# Fitting a nanobody to a Bacteroides acyl carrier protein

The acyl carrier protein from Bacteroides posed a mixed chemical problem. Its helices exposed methionine, isoleucine, leucine and valine side chains, with polar loops and charged residues beside them. A binder had to cover the greasy surface without burying polar groups that lacked a partner.

Target sequence: MKEEKLLKLFGEIFTEVPTNEIVLDAEFKEWEQYSSLTMMILIDKISTEFDVKLKILPLVKAETIGDILELIKG

Starting nanobody (VHH): QVQLVESGGGLVQPGGSLRLSCVDSRSISSYLFMNWYRQAPGKERELVAALIYNGDTDYADSVKGRFTISRDNAKNTVYLQMRDLKPEDTAVYYCNLGKPNSPFGGPWGQGTQVTVSS

This is the structural model for those sequences.
């Protein structure tokens, strides 16, 4: 449920990334669409949709969507 | 082309304080992440403090309560206030400012040396 919801959220924000590349192992910070704007949107939506406050240092260190999922699970 | 300039390092005794500065020629108000890293000899560079666009901050456990990251948008400067310094804080300190389209991947400056020794 959280995994599926998170992957859907990434697909809604990173609209130019093919759906089959939106997987937990994806290194989303290497994507062309990765930017200050898309990341601000992602942080805001994760906070509201999962009702969590992400810790910043782990967020800066995160490399994959799976790393973000682990921050959400706490 | 754009260069980050770190300054404010030096030699201090244990328990002392220093304030590091990171100056960018462009406005810092557009950066997503404003970070301080440090690298001790023979160790990997580690993230010690981060400040994000909305003002939230976070710190490595080893520096919590002793270091404070802040910014002054009018001076295009990010600060790292270090208090109660310990020999373990000895390192070259680097700032890294997130840019649009490259929030973590900007070029590194030369850094500023902090040495904590009695």
């Amino acid at each position: 449920m959280k995994e599926e919801k998170l992957l859907k959220l990434f697909g809604e924000i990173f609209t130019e990334v093919p759906t089959n590349e939106i997987v937990l192992d994806a290194e989303f910070k290497e994507w062309e669409q990765y930017s200050s704007l898309t990341m601000m949107i992602l942080i805001d939506k994760i906070s509201t949709e999962f009702d969590v406050k992400l810790k910043i240092l782990p967020l800066v260190k995160a490399e994959t969507i799976g790393d973000i999922l682990e921050l959400i699970k706490g | 082309q754009v260069q980050l300039v770190e300054s404010g390092g030096g030699l201090v005794q244990p328990g002392g304080s220093l304030r590091l500065s990171c100056v960018d020629s462009r406005s810092i108000s557009s950066y997503l992440f404003m970070n301080w890293y440090r690298q001790a000899p023979g160790k990997e560079r580690e993230l010690v403090a981060a400040l994000i666009y909305n003002g939230d901050t976070d710190y490595a456990d080893s520096v919590k309560g002793r270091f404070t990251i802040s910014r002054d948008n009018a001076k295009n400067t990010v600060y790292l206030q270090m208090r109660d310094l310990k020999p373990e804080d000895t390192a070259v300190y680097y700032c890294n400012l997130g840019k649009p389209n490259s929030p973590f991947g900007g070029p590194w400056g030369q850094g500023t040396q902090v040495t904590v020794s009695s």

Every structure and outcome described here was computed, and none was measured in a laboratory. Residues are numbered sequentially along each chain, without an antibody numbering scheme. Each step made one or two replacements in the parent sequence, meaning the best design up to that point.

## CDR1 and CDR2 on the hydrophobic surface

In the starting model, the binder's Leu32 and Phe33 in CDR1, Leu47 in the framework, and Ile52 and Tyr53 in CDR2 covered a patch that included target Met40, Ile56, Leu57 and Val60. Binder Asp58 hydrogen-bonded to the backbone of target Ile56 and Leu57.

The first step paired Phe33Lys with Asp56Lys, and the predicted call was worse. Binder Phe33 had rested on target Leu59 and Val60, and binder Asp56 on target Ile56. The variant could not be placed reliably. A charged lysine was probably a poor substitute for a ring on nonpolar surface, although the charge reversal at binder position 56 may also have mattered.

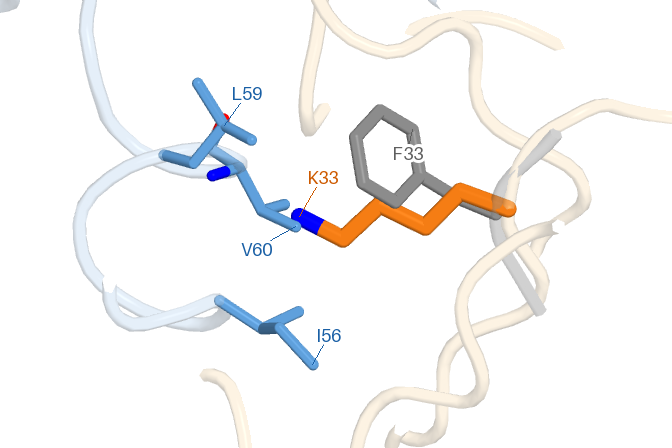
Phe33Lys laid onto the parent's pose near target Ile56, Leu59 and Val60, with the old side chain gray, the new one orange and target residues blue. Each close-up shows one of several predicted models, with close polar atoms joined by dashes; a bond that most other predictions lack is treated as absent in the text.

With Tyr53Met and Thr57Gln, predicted binding came out about equal to the parent's. Binder Tyr53 had lain against target Met40, while binder Thr57 only grazed target Ile56. Methionine might have preserved the nonpolar contact, but the variant's placement was too uncertain to tell. The parent stayed.

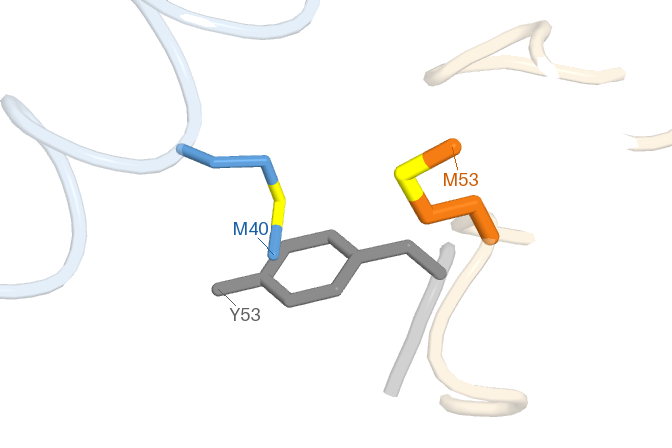
Tyr53Met beside target Met40.

## The base of CDR3 and the neighboring loops

When Gly98Leu was introduced, the computed verdict was improvement. The binder's glycine had made no steady contact, and the leucine merely brushed target Ser36, but the pose shifted. Binder Phe33 left target Val60 and settled against Ser36, Met39 and Ile43. The benefit therefore seemed indirect, perhaps because a bulkier, less flexible residue reshaped the base of CDR3. Leu98 was carried forward.

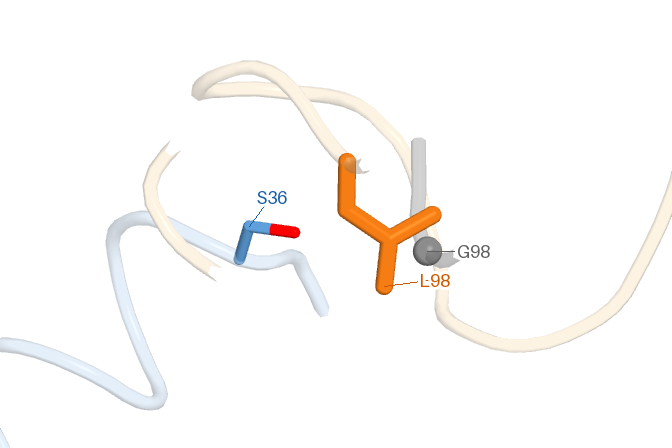
Gly98Leu beside target Ser36.

With Ile52Leu and Tyr59Leu, predicted affinity fell sharply, and the pair was dropped. Binder Ile52 had packed against target Ile56, and binder Tyr59 had lightly touched Leu57. No dependable pose emerged. Leucine branches farther from the backbone than isoleucine and may have fitted poorly at position 52, but either replacement could have been responsible.

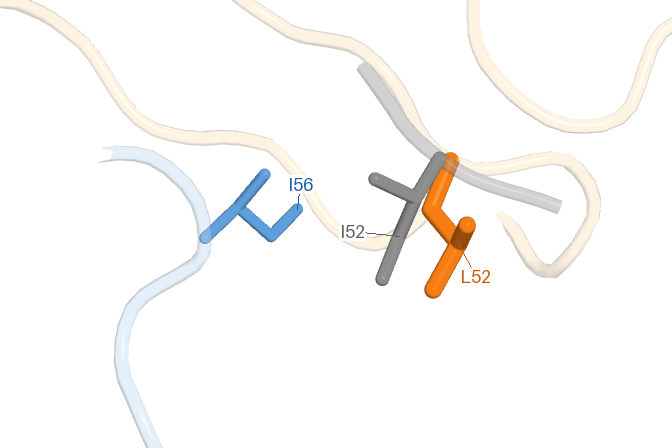
Ile52Leu beside target Ile56.

Carrying Phe33Leu and Tyr59Arg, the binder formed a predicted interaction far weaker than the parent's, again without a trustworthy pose. Binder Phe33 had spanned target Ser36, Met39 and Ile43, whereas binder Tyr59 only skimmed Leu57. That made the loss of the broad phenyl ring the likelier cause, though unproven. Neither replacement was kept.

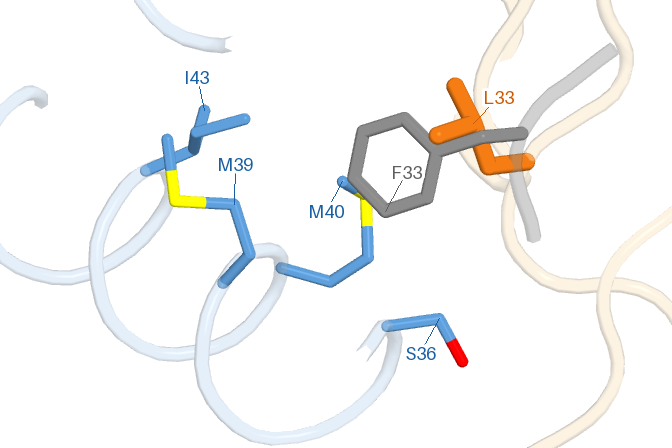
Phe33Leu among target Ser36, Met39, Met40 and Ile43.

The next variant combined Ile52Thr with Pro103Arg, and its predicted affinity increased. Binder Pro103 had simply leaned on target Tyr34. Arginine kept that contact and added hydrogen bonds to the backbone of target Lys29, Trp31 and Tyr34, a natural role for a long side chain with several donors. Binder Thr52, branched near the backbone like isoleucine, retained target Ile56 and also reached Met40.

Nearby, binder Phe33 traded target Met39 for Met40 and Ile56, binder Ala50 met Ile56, and binder Tyr53 lost hydrogen bonds to the target's Met40 backbone and Asp44. Both replacements entered the parent sequence, and their contributions could not be separated.

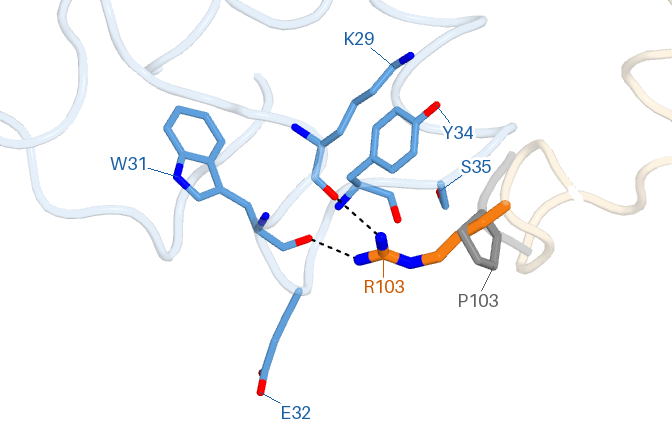
Pro103Arg with target Lys29, Trp31, Glu32, Tyr34 and Ser35.

## Around target Ser36

For Tyr31Ala with Lys99Arg, the predicted call was far worse. Binder position 31 had no steady target contact before or after, and position 99 kept its backbone hydrogen bond to target Ser36. However, binder Leu98 and Phe104 both lost their packing against that serine. Tyr31 may have supported the loops from within the nanobody. The parent was retained.

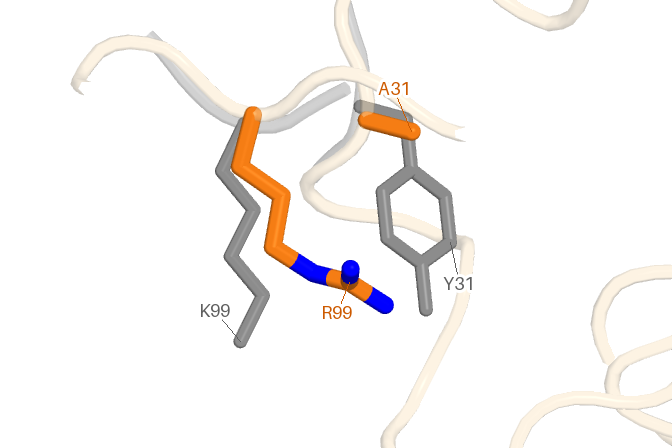
Lys99Arg and Tyr31Ala, with no target residue close enough to draw.

With Lys99Arg and Asn101Arg, modelled binding came out level with the parent's, which stayed in place. The backbone bond from binder position 99 to target Ser36 persisted. Binder Asn101 had grazed target Ser35, and arginine only added a glancing contact with Ser36. This tolerance of Arg99 pointed toward Tyr31Ala as the trouble in the previous step.

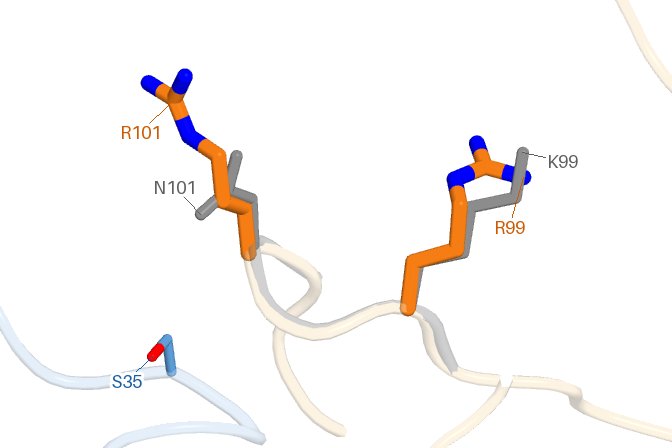
Lys99Arg and Asn101Arg near target Ser35.

When Lys99Arg was introduced with Gly105His, the computed verdict was severe impairment. Binder Arg99 still bonded to target Ser36 through its backbone, and position 105 made no steady contact as either residue. The losses lay elsewhere, as binder Ala50, Thr52 and Pro100 parted from target Ile56, Met40 and Leu37, respectively. The pair was discarded.

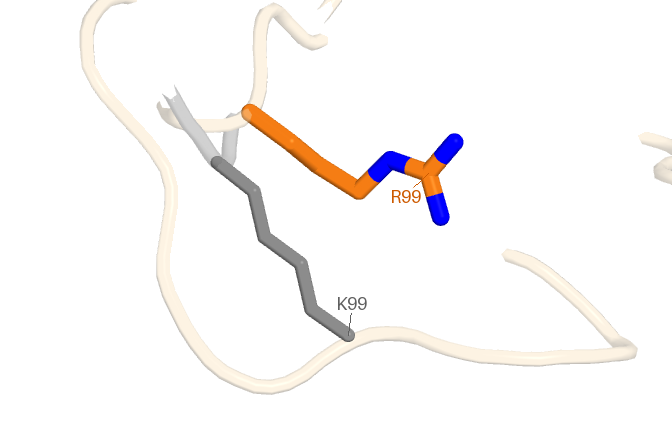
Lys99Arg, with no target residue within drawing distance.

With Gly105His alone, predicted affinity also fell steeply, and no reliable pose was found. This step showed that the histidine sufficed to do the damage. Since binder Gly105 had no steady contact to lose, it probably allowed a turn or a close fit that CDR3 needed. The glycine stayed.

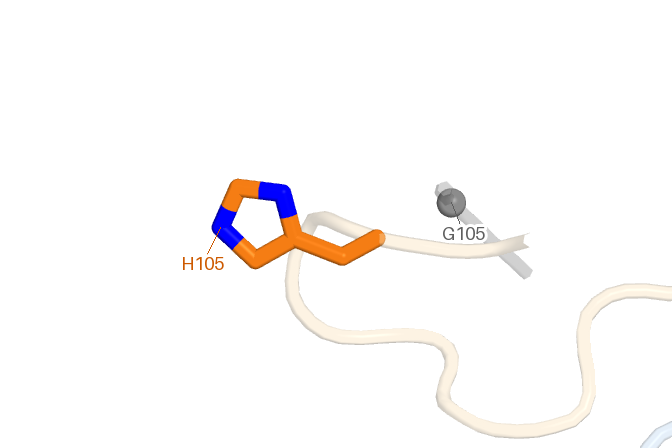
Gly105His laid onto the parent's pose, with no target residue near enough to show.

Carrying Lys99Arg and Phe104Trp, the binder formed a weaker predicted interaction than the parent. Binder position 99 kept its backbone bond, and Phe104 had packed against target Ser36, Met39 and Val60. Tryptophan retained the last two and exchanged Ser36 for packing and a hydrogen bond with target Tyr34. Meanwhile, binder Arg103 lost its packing on Tyr34, and binder Leu32 lost target Met40.

The larger ring may have crowded its neighbors. Neither the new bond nor the separation of two like charges, binder Lys64 and target Lys55, appeared to compensate, and the parent stood.

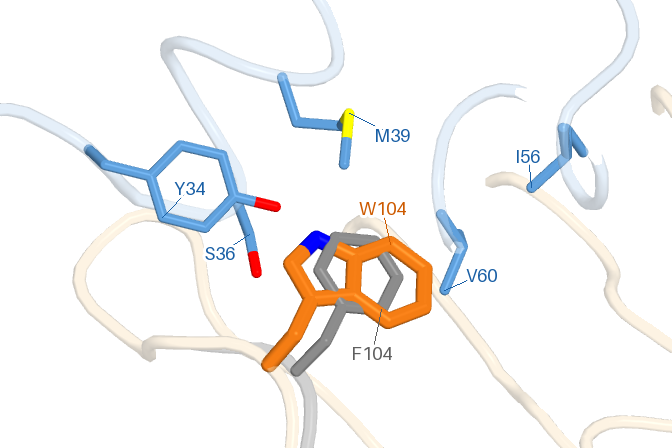
Phe104Trp among target Tyr34, Ser36, Met39, Ile56 and Val60.

## The patch around target Met40

The following variant combined Phe33Val with Tyr53Phe, and its predicted affinity decreased greatly. Binder Phe33 had bridged target Ser36, Met40, Ile43 and Ile56, while binder Tyr53 lay on Met40. The new pose was uncertain. Valine was probably too short to span that surface, though the missing tyrosine hydroxyl may have contributed. Both replacements were set aside.

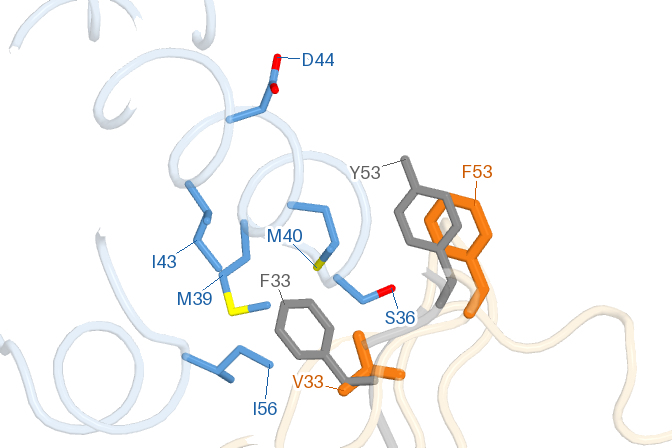
Phe33Val and Tyr53Phe with target Ser36, Met39, Met40, Ile43, Asp44 and Ile56.

For Leu32Ile with Phe33Gln, the predicted call was far worse, and the parent remained. Binder Leu32 had covered target Leu37 and Met40, next to the surface under Phe33. With no credible pose to inspect, the cause could only be inferred: glutamine brought a polar amide to a greasy patch, and isoleucine changed the shape beside it.

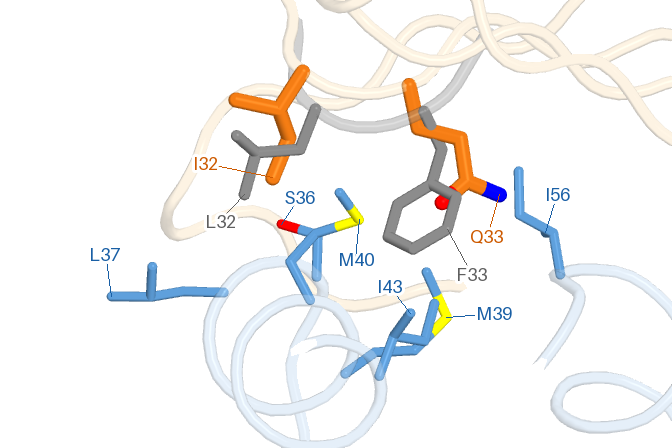
Leu32Ile and Phe33Gln with target Ser36, Leu37, Met39, Met40, Ile43 and Ile56.

## The rim and center of the interface

With Lys99Arg and Ser102Asp, predicted binding came out stronger than the parent's. Binder position 99 went from a backbone hydrogen bond with target Ser36 to a faint touch, while position 102 kept its backbone-to-backbone bond with the same serine. These contacts did not explain the gain. Aspartate might have steadied a loop rich in positive charge. Both replacements were carried forward.

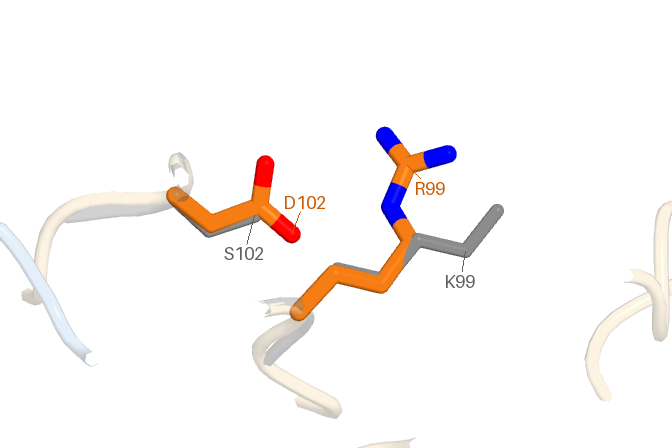
Ser102Asp and Lys99Arg, with no target residue close enough to draw.

When Tyr59Asn was introduced with the reversal Arg99Lys, the computed verdict was essentially no change. Binder positions 59 and 99 still only skimmed target Leu57 and Ser36, respectively, although binder Leu32 lost target Met40 and binder Ala50 lost Ile56. The result suggested that Arg99 was dispensable and that Tyr59 was not strictly required. The parent was kept.

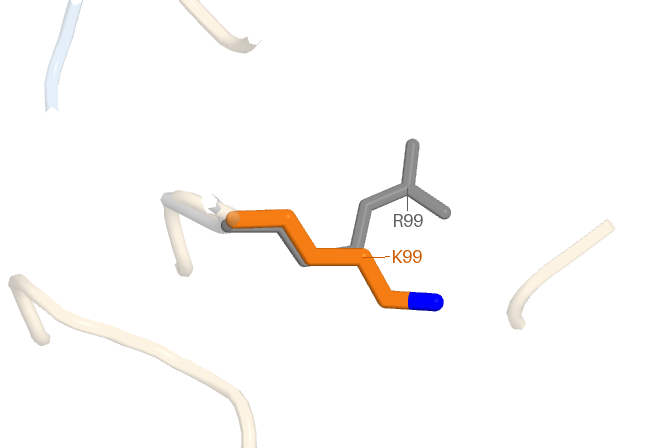
Arg99Lys, with no target residue within drawing distance.

With Phe33His, predicted affinity fell sharply. The binder adopted a different pose, in which histidine kept target Ser36 and Met40 but lacked phenylalanine's contacts with Ile43 and Ile56. As a lone replacement, it showed that a ring was not enough. Its smaller size and greater polarity probably suited the two isoleucines poorly, and Phe33 stayed.

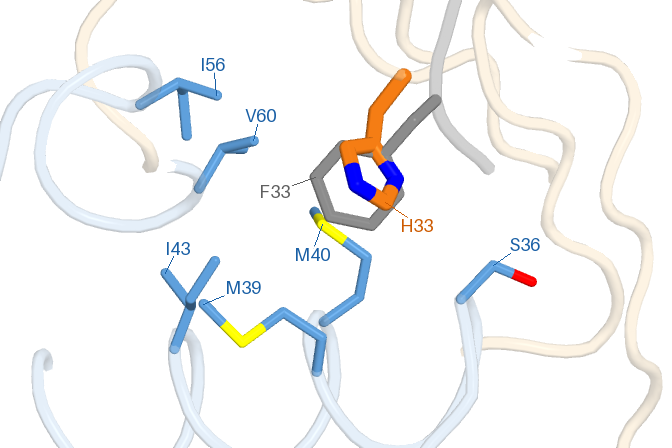
Phe33His among target Ser36, Met39, Met40, Ile43, Ile56 and Val60.

## What this target asked of a binder

The best design carried Ile52Thr, Gly98Leu, Lys99Arg, Ser102Asp and Pro103Arg. It was predicted to bind far better than the starting nanobody, with moderate confidence in the modelled interface.

Final sequence: QVQLVESGGGLVQPGGSLRLSCVDSRSISSYLFMNWYRQAPGKERELVAALTYNGDTDYADSVKGRFTISRDNAKNTVYLQMRDLKPEDTAVYYCNLLRPNDRFGGPWGQGTQVTVSS

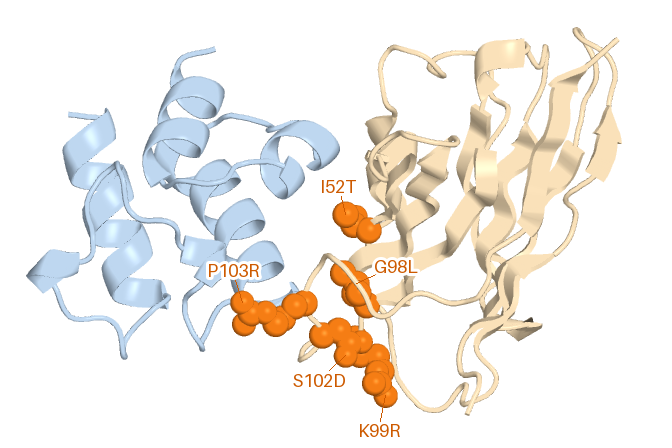
The whole final complex, with the target pale blue, the binder pale orange and side chains that differ from the start as orange spheres.

The predictions favored a nonpolar center built on binder Phe33, which reached target Ser36, Met40, Ile43 and Ile56. Around it, binder Leu32, Ala50, Thr52 and Tyr53 helped cover target Met40 and Ile56, while binder Leu47 and Phe104 met Val60 and its neighbors. Leucine was preferred to glycine at binder position 98, apparently for its effect on the pose.

At the edges, the favored design relied largely on the target's backbone. Binder Arg103 donated hydrogen bonds to target Lys29, Trp31 and Tyr34, and binder Asp58 bonded to Ile56 and Leu57. The main chain of binder Pro100 and Asp102 engaged the target stretch from Ser35 to Leu37, and binder Asp56 formed a salt bridge with target Lys53. The side chains at binder positions 99 and 101 seemed more forgiving.

The predictions argued against smaller or more polar residues at binder position 33 and against histidine in place of Gly105. Less directly, because they came only in pairs, they disfavored tryptophan at 104, leucine at 52 and alanine at 31. They favored preserving the shape of the loops, even at residues that made no steady contact with the target.